Researcher: The binder covers a mostly helical patch, edged by strands and loops, on polyribonucleotide nucleotidyltransferase protein.

The target sequence is: MQHVKIPQDRIGVVIGEGGETMREIEQEAEVRLDIDSETGAVAVESVGDPVTALKGPDIVKAIGRGFAPEDALRLLENDMMLFDVIDIDAVARNPNDRKRLKGRLIGEDGRTRELMEDLTGADVAIYGSTLSIIGGPEQVEAVREAAEMILDGAPHGSVYSFLERRHNEMKNQGLEYHQFTG

The 64-residue binder starts as: DKEEQIKNIIREALKRAEDLDDEEAVKLFEEVYEALKKRFPGFSEKISKYLRPAIIEFIRRRRR

Structure prediction before any mutation:
């Protein structure tokens, strides 16, 4: 049995109207959820295929980190989908620094977050003190590197150039595999 | 790509094991190993090839 803690204001999102979201998660991930609404603690129990159920804790955590349930459930689309979390507080020196770094990750009108999504194909959520990522391994790695560059103080133009190179590399790798196999 | 799927499932299991005590982690690895063999018939040697070193590395990290 796995345990995940999520913010109290996200519990309602995990449950959904009439418990519909909770039942969908339980059915699709083959788990049972036991939610403590007072603490935000969620127990995740495997009740079906153990491999499918491995995704259960991350689905709940992704909703807690700002993803809509529809996006969090994409972790079940195939076995290659990953969930990753970058803790802004791990590098922030104080609350003002956290606010500044979070602002850099989001960018004006959310442009930086959208750029990361557009050029990698990953989904990105920024909530509380975290930036979270859903995607395939190469997509998640690309966003993680871009986010770490931003957190290290890299100029916006350098981050954009990096993302464009990774975008092209991922497209070329796909084309190379297609050409090799016919 | 079955091989890549197996590697990814093992990574997910290692991630889940981080929050478990040693006894629970061993049970998780055993359950995942049996489920992988069922899900990917004919890949038992590759499953063992990837899972065994990952478990050893996991144990070493917890000690040091």
């Amino acid at each position: 049995m796995q345990h995940v803690k999520i913010p109290q204001d996200r519990i309602g999102v995990v449950i959904g109207e009439g418990g519909e979201t909770m039942r969908e998660i339980e059915q699709e991930a083959e788990v049972r959820l036991d939610i403590d609404s007072e603490t935000g603690a969620v127990a995740v129990e495997s009740v079906g295929d153990p491999v499918t159920a491995l995704k259960g804790p991350d689905i709940v955590k992704a909703i807690g980190r700002g993803f809509a349930p529809e996006d969090a459930l994409r972790l079940l689309e195939n076995d290659m989908m990953l969930f990753d979390v970058i803790d802004i507080d791990a590098v922030a020196r104080n609350p003002n620094d956290r606010k500044r770094l979070k602002g850099r990750l989001i960018g004006e009108d959310g442009r930086t977050r959208e750029l990361m999504e557009d050029l990698t194909g990953a989904d990105v959520a920024i909530y509380g003190s975290t930036l979270s990522i859903i995607g395939g391994p190469e997509q998640v790695e690309a966003v993680r590197e871009a986010a770490e560059m931003i957190l290290d103080g890299a100029p916006h133009g350098s981050v954009y150039s990096f993302l464009e190179r990774r975008h092209n590399e991922m497209k070329n790798q796909g084309l190379e595999y297609h050409q090799f196999t016919g | 790509d079955k091989e890549e799927q197996i590697k990814n499932i093992i990574r997910e299991a290692l991630k889940r094991a981080e929050d478990l005590d040693d006894e629970e982690a061993v049970k998780l690895f055993e359950e995942v190993y049996e489920a992988l063999k069922k899900r990917f018939p004919g890949f038992s040697e590759k499953i063992s090839k990837y899972l065994r070193p990952a478990i050893i590395e996991f144990i070493r990290r917890r000690r040091r």

How do they meet?

Modeller: The binder's first helix lies across the target's V51, L54, D58, D79 and M80, while its second reaches D49 and P50. Nothing here is measured; structures and effects on binding are all computed. Each candidate is compared with the parent sequence, the best so far.

Researcher: Would you expect K15->N to help this binder engage the target?

Modeller: No, it should hinder engagement. The binder's K15 forms a salt bridge with the target's D58. Asparagine is shorter and uncharged, and the candidate has no reliable pose.

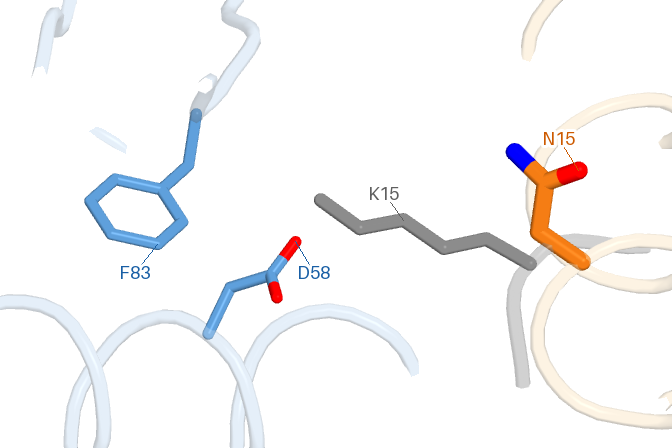
K15->N near the target's D58 and F83, with the old side chain gray, the new one orange and target residues blue. Each close-up shows one of several predicted models, with close polar atoms joined by dashes; the text goes by what most predictions agree on, which may be fewer bonds.

Researcher: After I9->R and L20->S, does the binder attach better?

Modeller: No, it is predicted to attach less well, with its placement uncertain. In the first helix, I9 rests against the target's V51 and D79, while L20, in a loop, grazes the target's M1 and Q2. Both swaps remove hydrophobic side chains, and either could be responsible.

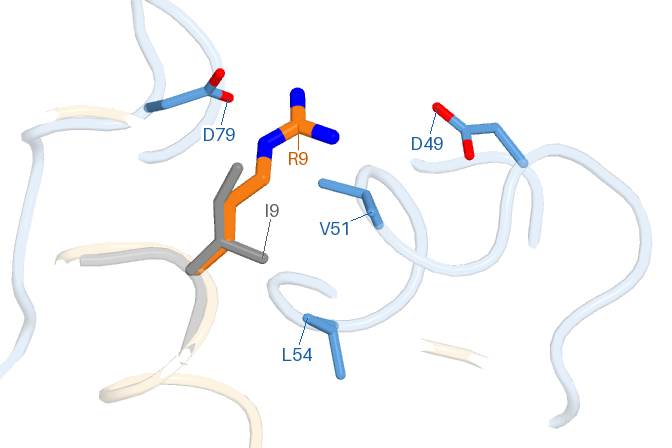
I9->R, laid onto the parent's pose, near the target's D49, V51, L54 and D79.

Researcher: Is E12->Y harmful or helpful?

Modeller: Very helpful, the predictions say. The binder's E12 touches the target's L54 and K55 but puts a negative charge near D58. Tyrosine keeps those contacts, hydrogen-bonds to D58 and reaches L82, probably replacing repulsion with a snug fit. This becomes the parent sequence.

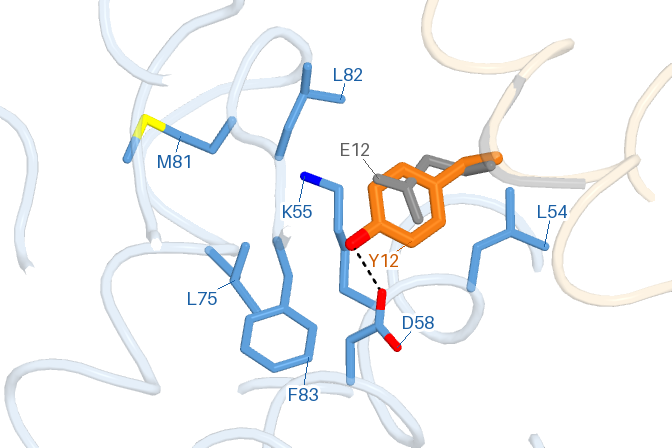
E12->Y among the target's L54, K55, D58 and L82.

Researcher: Should Y12->L with L36->Y help engagement?

Modeller: No, it should hinder it greatly. Leucine keeps the target's L54 and K55 but loses D58 and L82, and the binder's K15 loses a hydrogen bond to the target's F83 backbone. In the second helix, L36 only brushes the target's V51; tyrosine presses against it and hydrogen-bonds to D79, yet the pair still loses.

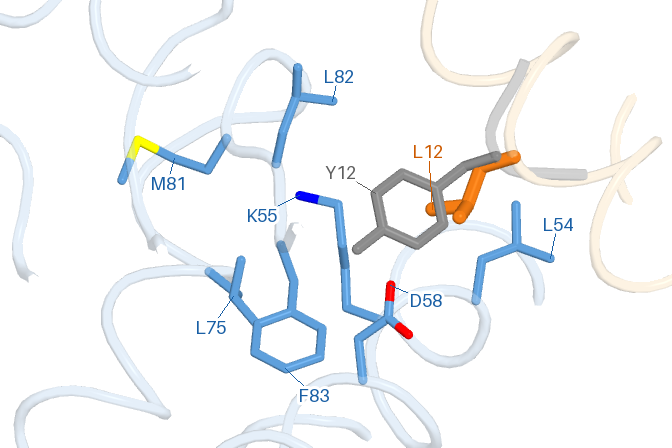
Y12->L beside the target's L54, K55, D58 and L82.

Researcher: Does attachment improve after R16->K?

Modeller: No, it is predicted to be far weaker, with no dependable pose. The binder's R16 lies against the target's Q2, L54 and P57, hydrogen-bonds to the L54 backbone and pairs with D58. Lysine keeps the charge but may not reproduce that hydrogen-bond geometry.

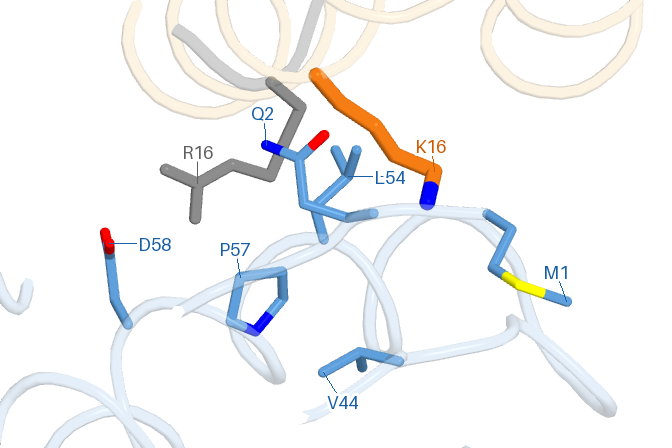
R16->K near the target's Q2, L54, P57 and D58.

Researcher: Is Y12->M harmful or helpful?

Modeller: Harmful, by prediction. Like leucine, methionine retains the target's L54 and K55 but gives up D58 and L82, and the binder's K15 again loses its bond to F83. Hydrophobicity alone seems a poor substitute for a broad ring with a polar tip.

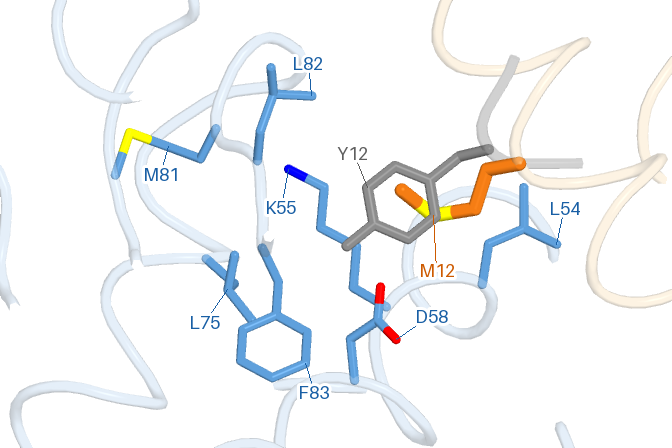
Y12->M beside the target's L54, K55, D58 and L82.

Researcher: Would you expect I9->F with R11->Q to help?

Modeller: No, engagement should suffer badly, and no clear pose emerges. Phenylalanine may be too bulky against the target's V51 and D79. The binder's R11 only skims the target's L82, but its contribution cannot be separated.

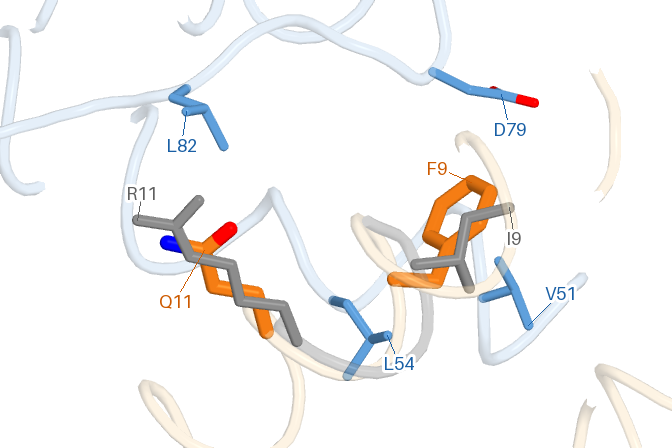
I9->F and R11->Q near the target's V51, L54, D79 and L82.

Researcher: Does the binder attach better with I9->M alone?

Modeller: No, much less well in the prediction, which cannot place it with confidence. Methionine is also hydrophobic, so the spot by the target's V51 probably favors isoleucine's compact, branched shape.

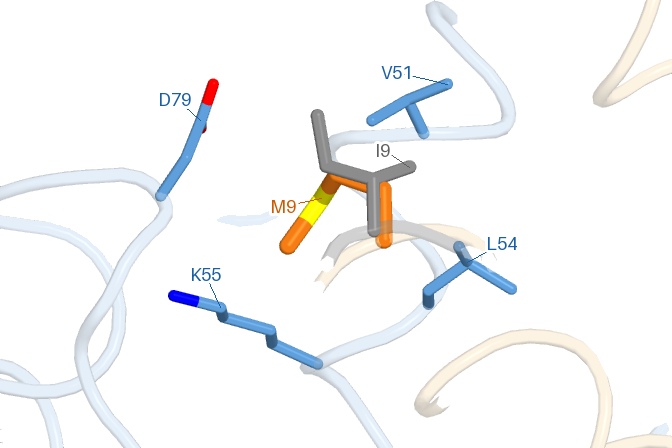
I9->M near the target's V51, L54, K55 and D79.

Researcher: Is A35->W harmful or helpful?

Modeller: It is expected to be very harmful. The binder's A35, in the second helix, sits against the target's P50. With tryptophan the pose is uncertain, suggesting there is no room for a large ring.

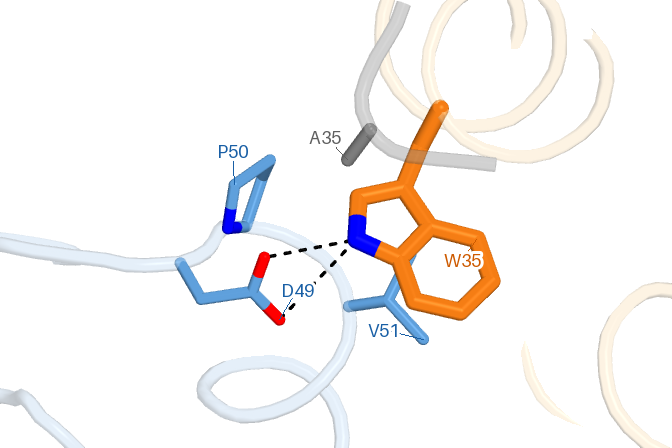
A35->W near the target's D49, P50 and V51.

Researcher: Should N8->T help the binder engage?

Modeller: Yes, it should help. The binder's N8 touches the target's M80 and hydrogen-bonds to the D79 backbone; threonine keeps only M80. Meanwhile, the binder's Y12 trades D58 and L82 for a hydrogen bond to the target's M81 backbone. Threonine's methyl group may suit M80, though the contacts don't clearly explain the gain. T8 joins the parent sequence.

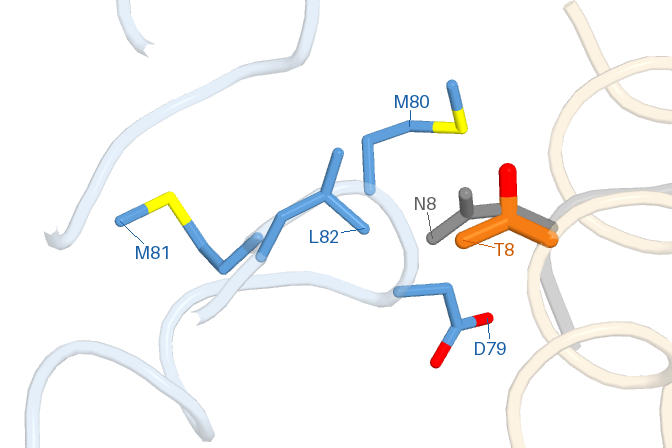
N8->T beside the target's D79, M80, M81 and L82.

Researcher: After I9->K, is attachment any better?

Modeller: No, it is predicted to be far worse, without a trustworthy pose. Lysine might seem suited to the target's D79, but it replaces a branched hydrophobic group against V51 with a flexible, charged one.

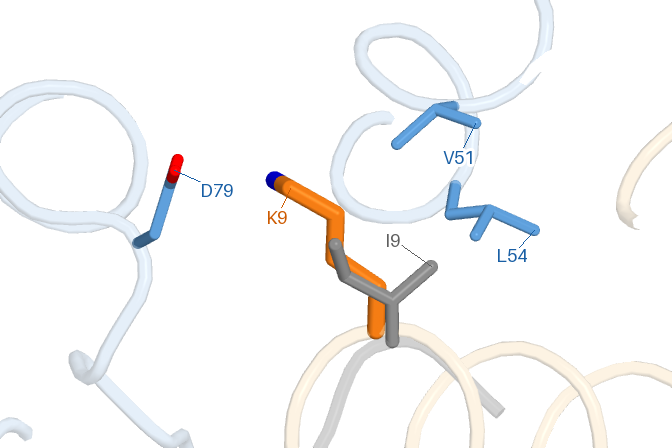
I9->K near the target's V51, L54 and D79.

Researcher: Is K15->R harmful or helpful?

Modeller: Strongly harmful, as modelled. Both side chains form a salt bridge with the target's D58, so the contacts don't account for the drop.

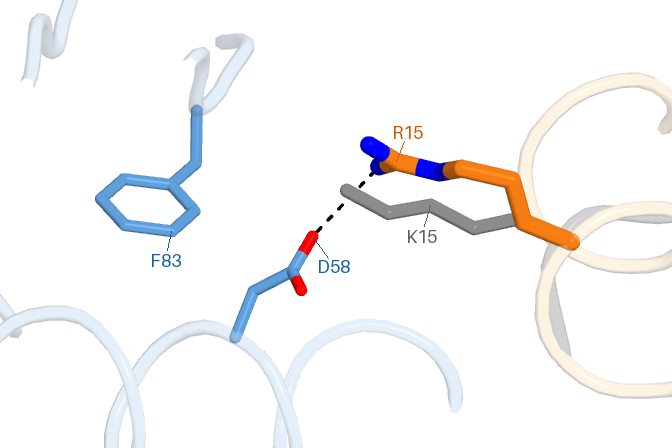
K15->R near the target's D58 and F83.

Researcher: Would you expect L36->Y by itself to help?

Modeller: No, it should be a major hindrance. Leucine's light touch on the target's V51 gives way to an unresolved pose. Tyrosine can reach D79, as the earlier pair shows, but its bulk may disturb how the binder's helices sit.

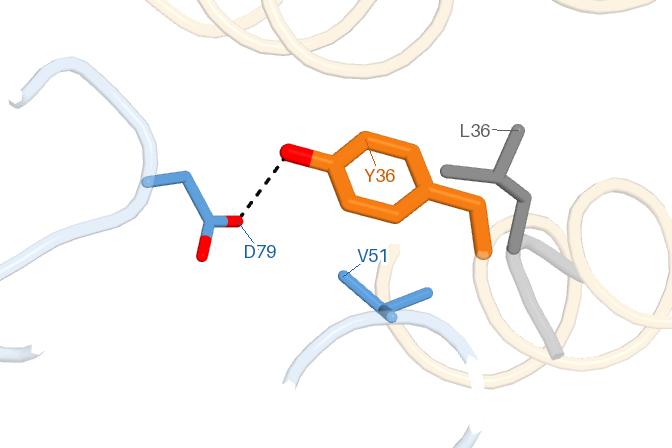
L36->Y near the target's V51 and D79.

Researcher: Does the binder attach better after R16->Q and D19->N?

Modeller: Yes, it is predicted to attach better. Q16 gives up the target's P57 and the D58 salt bridge, but keeps the L54 contact and the hydrogen bonds to Q2 and the L54 backbone. Those bonds may matter more than charge. The binder's N19, like D19, hardly reaches Q2. Its Y12 returns from M81 to D58 and L82, while its E4 leaves M80 and its Q5 leaves D79. Neither swap can take sole credit, and both enter the parent sequence.

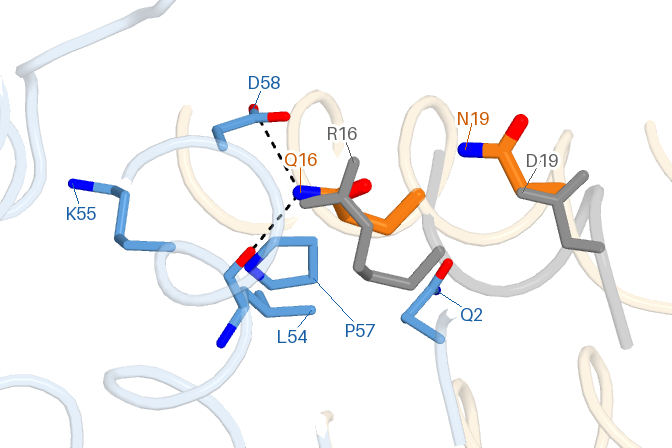
R16->Q and D19->N near the target's Q2, L54, P57 and D58.

Researcher: Is Q5->Y harmful or helpful?

Modeller: Severely harmful, the model suggests. The binder's Q5, early in the first helix, leans on the target's M80. Tyrosine leaves the pose in doubt, perhaps because a rigid ring crowds that loop.

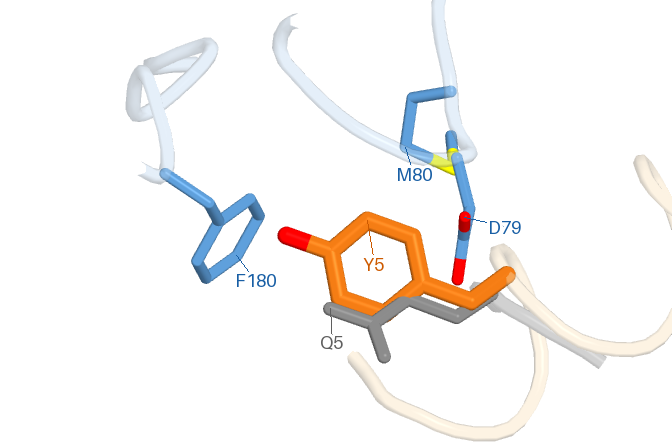
Q5->Y near the target's D79, M80 and F180.

Researcher: Should T8->Q with L51->I help engagement?

Modeller: No, predicted engagement seems about unchanged. Glutamine keeps the target's M80 and adds L82, with no evident benefit. The binder's position 51, in its third helix, makes no lasting target contact with either side chain. The parent sequence stays.

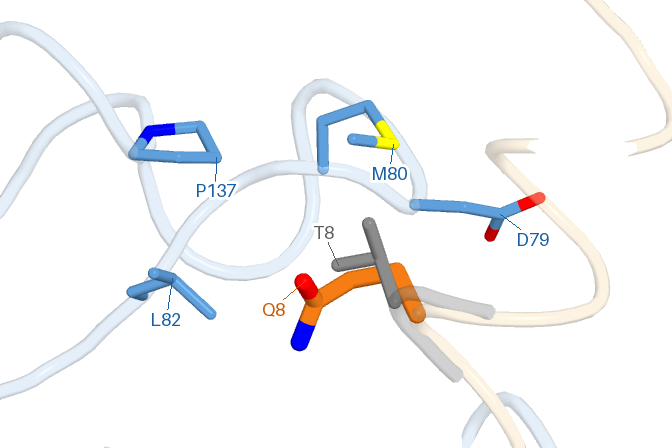
T8->Q beside the target's D79, M80 and L82.

Researcher: Which design comes out best?

Modeller: The one carrying E12->Y, N8->T, R16->Q and D19->N. It is predicted to bind far better than the start, with a confidently modelled interface.

Its sequence is: DKEEQIKTIIRYALKQAENLDDEEAVKLFEEVYEALKKRFPGFSEKISKYLRPAIIEFIRRRRR

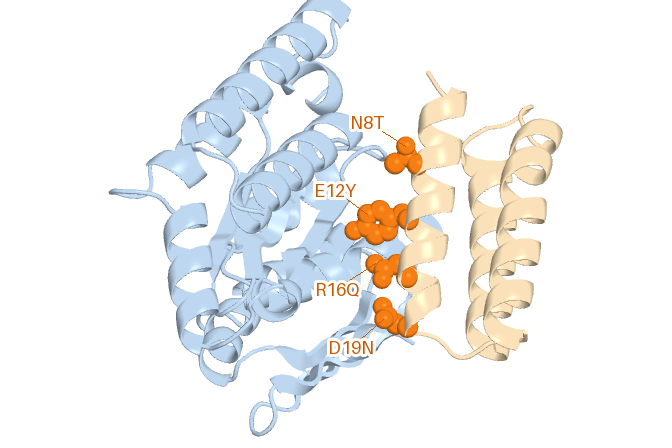
The final complex, with the target pale blue, the binder pale orange and side chains that differ from the start as orange spheres.

Researcher: What does this target want from a binder?

Modeller: The predictions favor a first helix with compact, branched I9 against the target's V51, and aromatic Y12 spanning L54, K55, D58 and L82. They favor lysine at binder position 15, near D58 and the F83 backbone, and a residue at 16 that hydrogen-bonds to the L54 backbone, as glutamine does. Modest polar side chains, Q5 and T8, suit the target's M80.

In the second helix, they favor small A35 against the target's P50 and leucine at 36 against V51. The binder's L28 and V32 also cover L54, and its R39 pairs with D49 and D79, though no swap tests those three.

They argue against large rings at binder positions 5, 35 and 36, replacing I9, and an acidic or merely aliphatic residue at 12. Even exchanging lysine and arginine at 15 or 16 is predicted to be costly.